Engineer: A phenylalanine juts from a helix of our target, a polymerase beta nucleotidyltransferase domain-containing protein from Actinomycetota, and a 90-residue minibinder is modelled around it.

The target sequence: MIVVIPGALRGEIIDVLRGAGARFAFLHGSRASGACRPDSDVDVAAWWPGRAPQSFDVLLPPCVDLMVLNHAPLELAGRVALGGVLLFDDDPPARVHWVATTRKIYADELPRIRRSHREFMESMLRGR

The starting binder: SIPERLFDELVAAIDAVLDDPKDRLIAKYHAEKMFRKFLRRNPGGPTERDLEQFTVPLHFYIVEYFGLSPEKEADLKAKFIEAVDRVLNQ

Analyst: That is target F120, surrounded by the binder's third and fourth helices. The binder's second helix reaches target F56 and an acidic patch of D41, D43 and D65. Every structure and outcome here is computed, and none rests on a binding measurement.

Engineer: Each mutant alters the binder and is compared with the baseline, the best design so far. What does E64R/Y65M/I81F do? E64 touches target P73 and hydrogen-bonds to the L74 backbone, Y65 meets Q54 and H71, and I81 lies against F120 and M124.

Analyst: It is far inferior by the score, with no reliable placement on the target. Arginine cannot accept a backbone hydrogen bond as glutamate can, which may matter, but three changes share the blame.

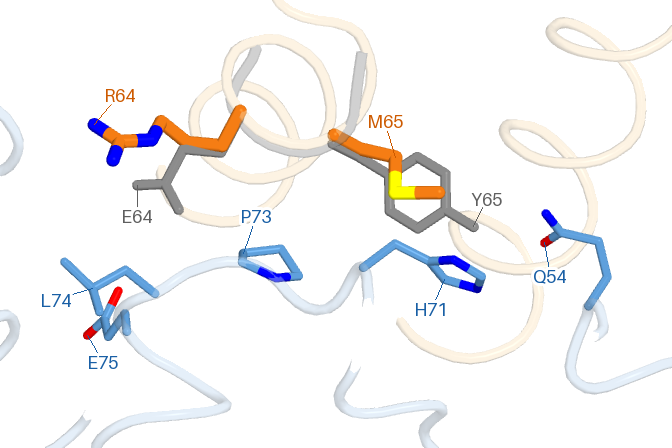
E64R and Y65M (old side chains gray, new orange) near target Q54, H71, P73 and L74 (blue), overlaid on the baseline pose. Throughout, dashed lines are the polar contacts of just the one model drawn; the text follows the consensus of the predictions, so the two can differ.

Engineer: And K37S? The lysine forms salt bridges with target D43 and D65.

Analyst: By the score, that is inferior. Serine keeps no steady contact, presumably because it lacks the reach and charge to pair with those aspartates.

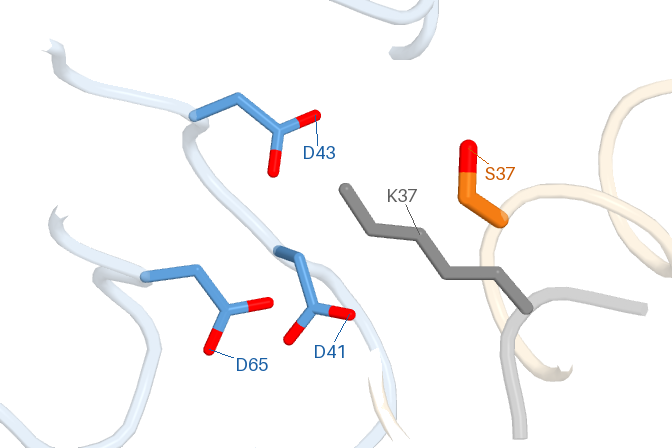
K37S beside target D41, D43 and D65.

Engineer: In Y29W/R40F, the tyrosine rests on target F56 and the arginine pairs with D41.

Analyst: The mutant scores as far inferior, and its pose is uncertain. Phenylalanine cannot form the salt bridge, and tryptophan may crowd F56; either could be responsible.

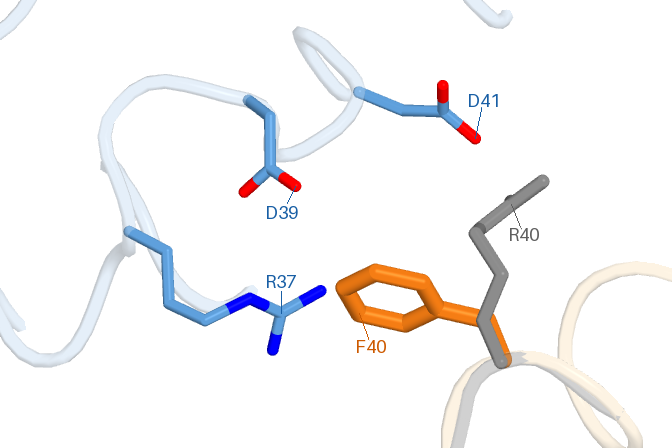
R40F near target D39 and D41, overlaid on the baseline pose.

Engineer: What about Y29W/K33E/L88F? Besides Y29 on target F56, K33 pairs with D65 and bonds to the L66 backbone, while L88 grazes R128.

Analyst: Far inferior by the score, without a dependable binding mode. A negative charge facing target D65 is a natural suspect, though it is not isolated.

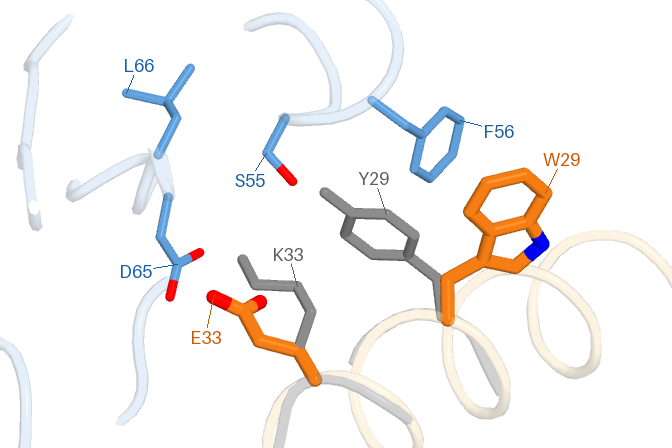
Y29W and K33E near target F56, D65 and L66, overlaid on the baseline pose.

Engineer: Take R49W alone, where the arginine only brushes target L125.

Analyst: This one is far inferior by the score, and the binder finds no clear position. So faint a contact does not explain so large a loss.

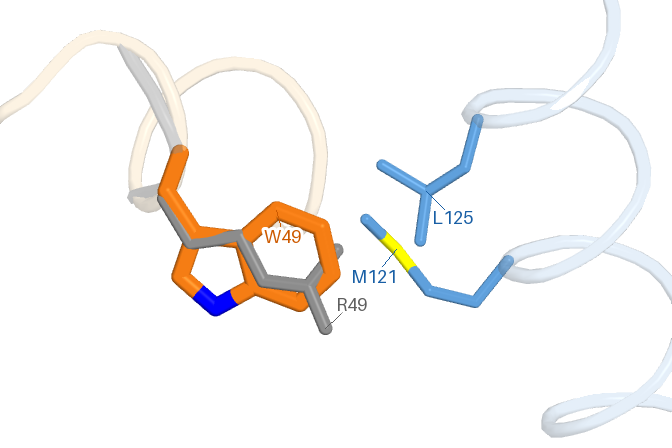
R49W near target M121 and L125, overlaid on the baseline pose.

Engineer: How does H59R/K77H fare? Both original side chains lie against target F120.

Analyst: It comes out far inferior by the score, with no trustworthy pose. The pocket around that ring may be sensitive to side-chain shape.

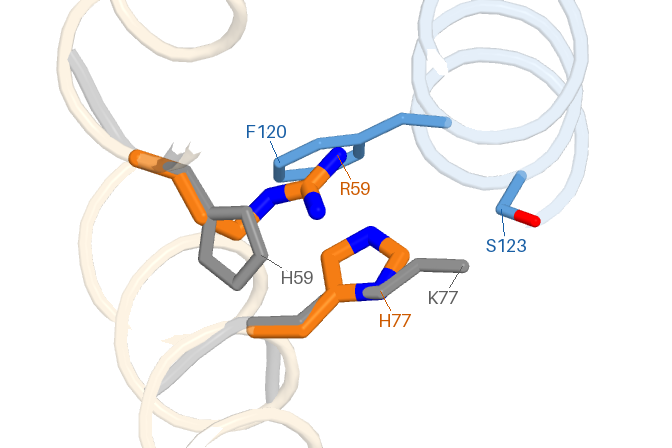
H59R and K77H around target F120 and S123, overlaid on the baseline pose.

Engineer: Consider R49M/F60W. R49 skims target L125, and F60 covers S116, H117 and F120.

Analyst: The score marks it far inferior, and the docking is unresolved. Tryptophan may be too large here, but losing R49 could also account for it.

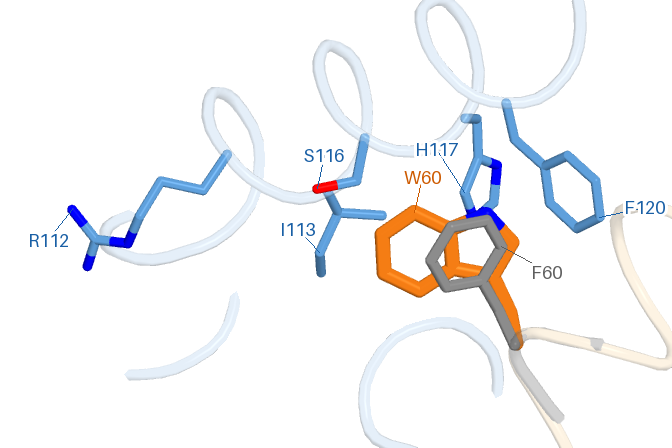
F60W near target S116, H117 and F120, overlaid on the baseline pose.

Engineer: And Y29F/V56A/Y61D? Y29 contacts target F56, binder V56 nestles among H117, F120 and M121, and Y61 touches P73 and L76.

Analyst: Far inferior by the score, with no convincing complex. Three packing residues change together, so this mutant alone cannot separate their effects.

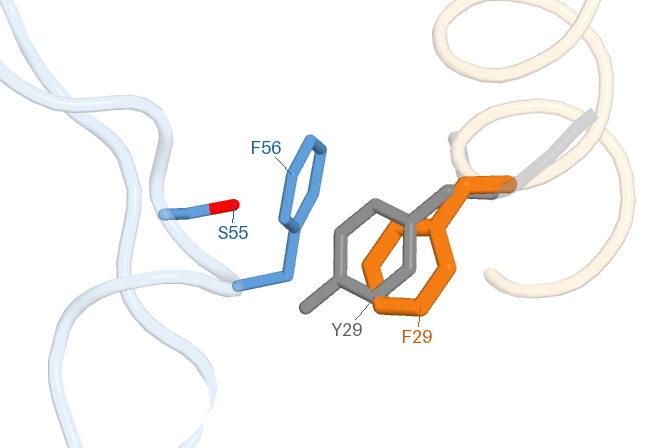
Y29F near target S55 and F56, overlaid on the baseline pose.

Engineer: What of V56A/L88F? The valine sits against target H117, F120 and M121, and the leucine hardly reaches R128.

Analyst: The pair is far inferior by the score and yields no settled pose. Alanine probably leaves a gap against the target helix, though L88F may contribute.

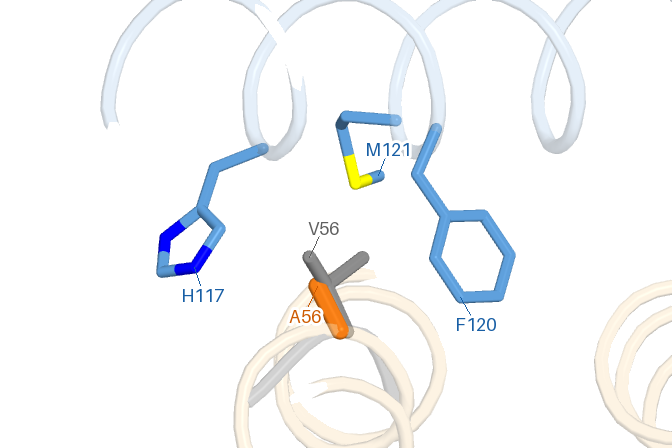
V56A facing target H117, F120 and M121, overlaid on the baseline pose.

Engineer: R49W/V56Q/H59F alters the arginine near target L125, that same valine, and the histidine on F120. What happens?

Analyst: By the score it is far inferior, again lacking a reliable placement. R49W does that alone, so we learn little about the other two changes.

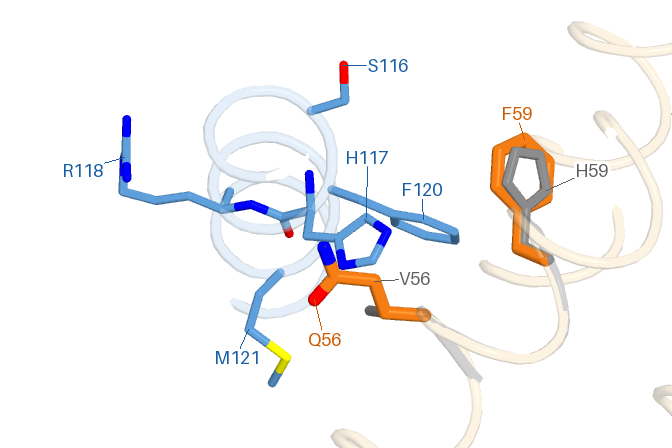
V56Q and H59F near target H117, F120 and M121, overlaid on the baseline pose.

Engineer: What about Y61D by itself? The tyrosine lies on target P73 and L76.

Analyst: It is superior by the score and becomes the baseline. Aspartate keeps P73 and loses L76, while binder E52 gains target M121 and binder E64 gains L74. Removing the tyrosine may let its helix settle better. This also points toward Y29F or V56A as the trouble in the earlier triple change.

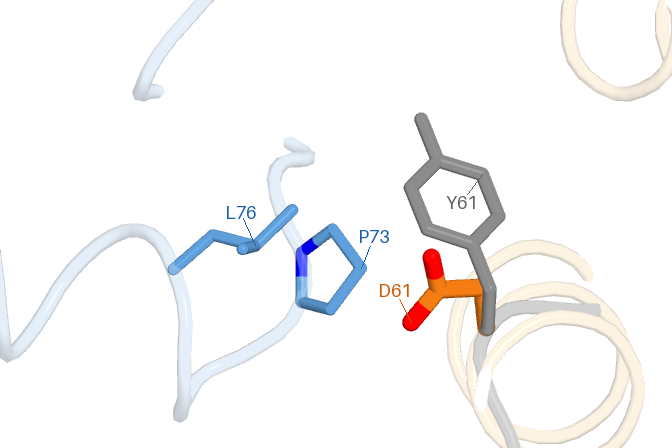
Y61D beside target P73 and L76.

Engineer: From there, how is Y29F/D61F/E64D? Y29 leans on target F56, D61 on P73, and E64 touches P73 and L74, bonding to the latter's backbone.

Analyst: The score rates it superior, so all three changes carry forward. F29 keeps target F56, F61 touches both P73 and L76, and D64 retains P73 and the backbone bond. No change earns individual credit. Both replacements at 61 lack tyrosine's hydroxyl, which may suit this greasy spot better. V56A now looks the likeliest culprit in that earlier triple.

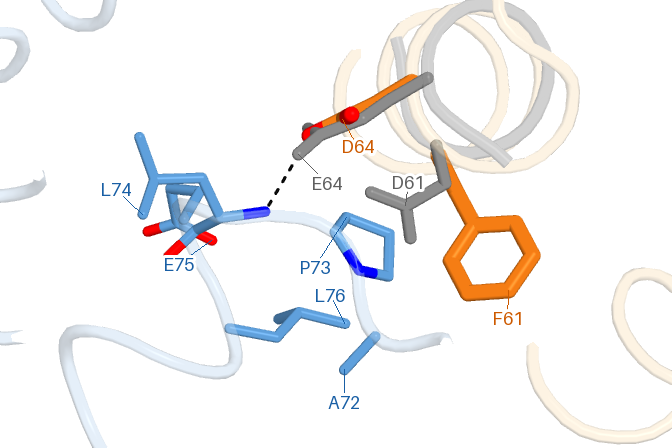
D61F and E64D beside target P73, L74 and L76.

Engineer: And H59R/K77N/F80W? All three original residues touch target F120, and K77 also hydrogen-bonds to S123.

Analyst: It is far inferior by the score. The replacements all still reach F120, but the S123 bond goes, as does binder E52's contact with target M124. Simply touching the ring seems insufficient without the proper fit.

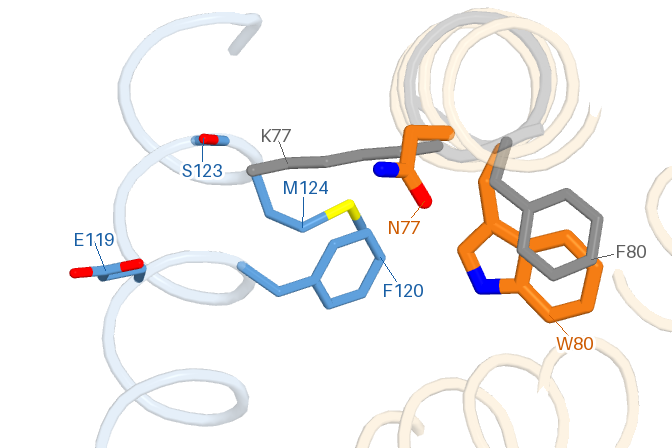
K77N and F80W near target F120, S123 and M124.

Engineer: In K37F/R40N, the lysine bridges target D43 and D65, and the arginine pairs with D41.

Analyst: That proves far inferior by the score, with no credible pose. Removing two positive charges probably leaves the acidic patch poorly matched.

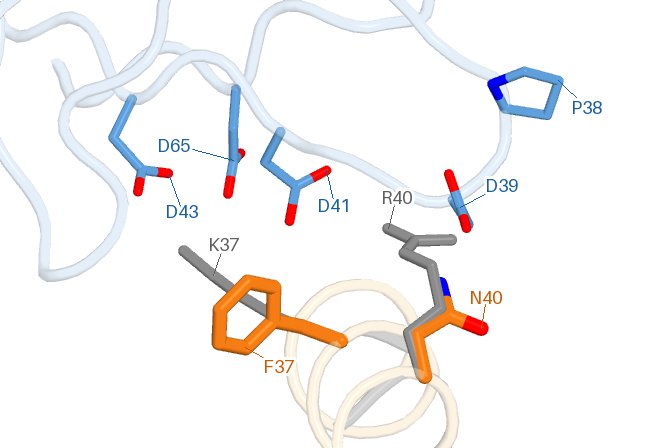
K37F and R40N near target D41, D43 and D65, overlaid on the baseline pose.

Engineer: How about F29M/R40H, starting from a ring on target F56 and the salt bridge to D41?

Analyst: Inferior by the score. Methionine still meets F56, but histidine only grazes D39 and D41. Binder H30 gains target Q54 and F56, and binder K33 bonds to S55. Meanwhile, binder E52 loses M124, F61 loses L76, and D64 loses its L74 bond. The binder may shift without the salt bridge, though F29M could also be involved.

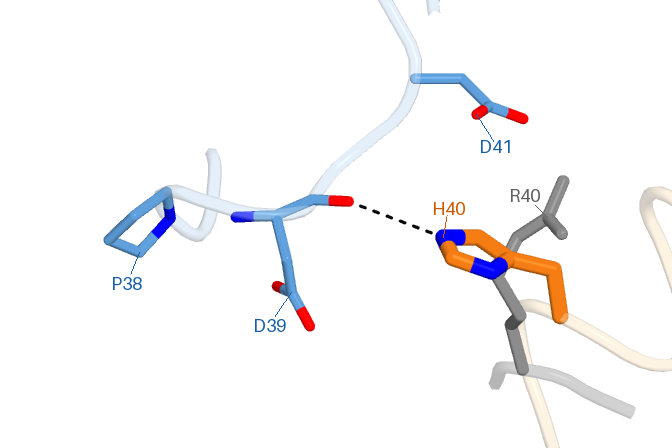
R40H near target D39 and D41.

Engineer: What does I26L/F60Q/Y65W give? I26 touches target Q54 and F56, F60 spans S116, H117 and F120, and Y65 bonds to Q54 while lying against H71.

Analyst: A far inferior mutant by the score, with an uncertain pose. Trading a well-packed ring for polar glutamine is a plausible cause, but the other changes could matter too.

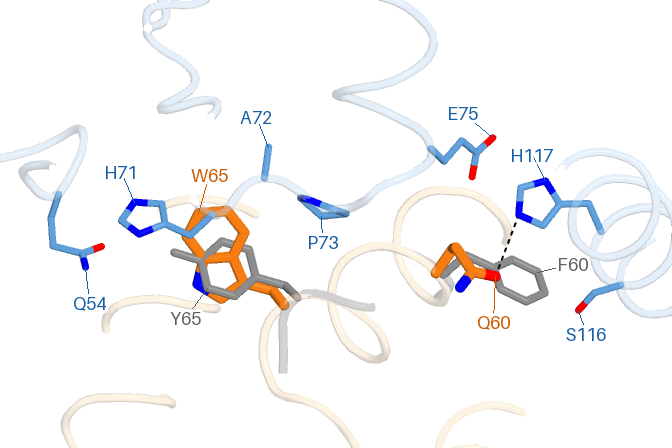
F60Q and Y65W near target Q54, H71, S116 and H117.

Engineer: And L25F/P57D? Neither original residue has a steady target contact.

Analyst: By the score this is superior, and both changes join the baseline. F25 reaches target F56, and D57 brushes H117. Binder I81 picks up F120 as F80 lets go of it. The added aromatic contact may help, as may removing a proline from a helix; the two are not separated.

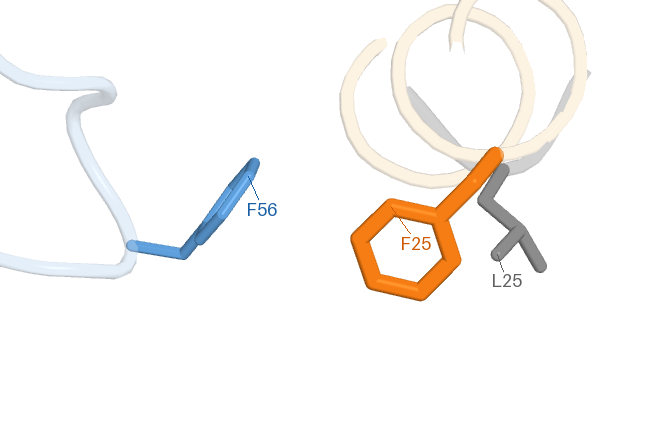
L25F beside target F56.

Engineer: What about K33R? The lysine packs against target D65, forms a salt bridge with it, and bonds to the L66 backbone.

Analyst: It is about level by the score, so the lysine stays. Arginine keeps both D65 interactions but loses the backbone bond, suggesting that charge matters more here.

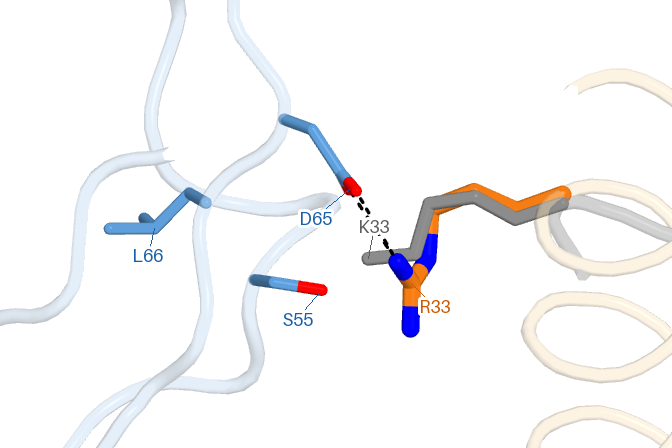
K33R beside target S55, D65 and L66.

Engineer: And E52I/Y65F? E52 lies on target M121 and M124 and pairs with R128. Y65 touches H71 and P73 and hydrogen-bonds to Q54.

Analyst: The score is essentially unchanged, and the baseline stands. I52 packs against all three of its partners, F65 keeps H71 and P73, and binder R49 gains M121. Nonpolar contact may offset the lost salt bridge and hydrogen bond.

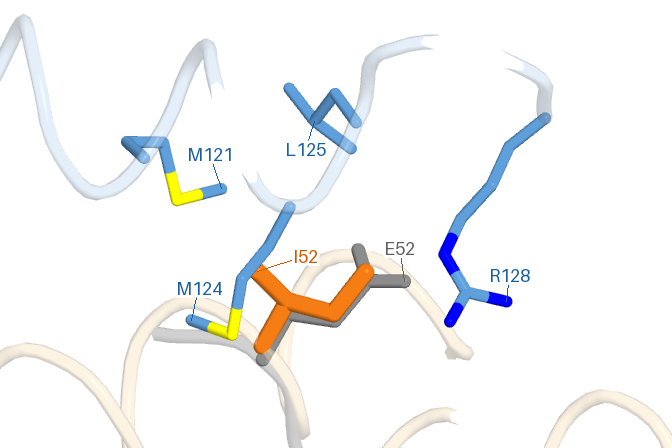
E52I near target M121, M124 and R128.

Engineer: Which design is best overall?

Analyst: The one carrying L25F/Y29F/P57D/Y61F/E64D. It is far superior to the start by the score, and its interface is predicted with confidence.

Its sequence: SIPERLFDELVAAIDAVLDDPKDRFIAKFHAEKMFRKFLRRNPGGPTERDLEQFTVDLHFFIVDYFGLSPEKEADLKAKFIEAVDRVLNQ

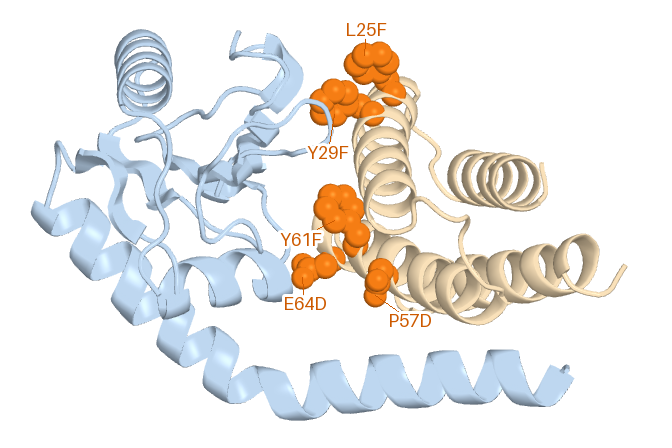
The final complex, with the target pale blue, the binder pale orange and side chains that differ from the start as orange spheres.

Engineer: So what does this target want from a binder?

Analyst: The predictions favor a close fit around target F120 and its helix, supplied by binder V56, H59, F60, K77 and I81. Target F56 suits a nonpolar cluster of binder F25, I26 and F29. The target's acidic patch calls for long, positive side chains: lysine or arginine at binder 33, K37 and R40. Near target P73, they favor binder F61, a hydrogen-bond acceptor at 64 for the L74 backbone, and an aromatic ring at 65.

They argue against removing those positive charges, putting tryptophan at binder 49, or returning to tyrosine at 61. Shrinking binder V56 or reshaping the pocket around target F120 also looks costly, though that evidence comes from combined changes.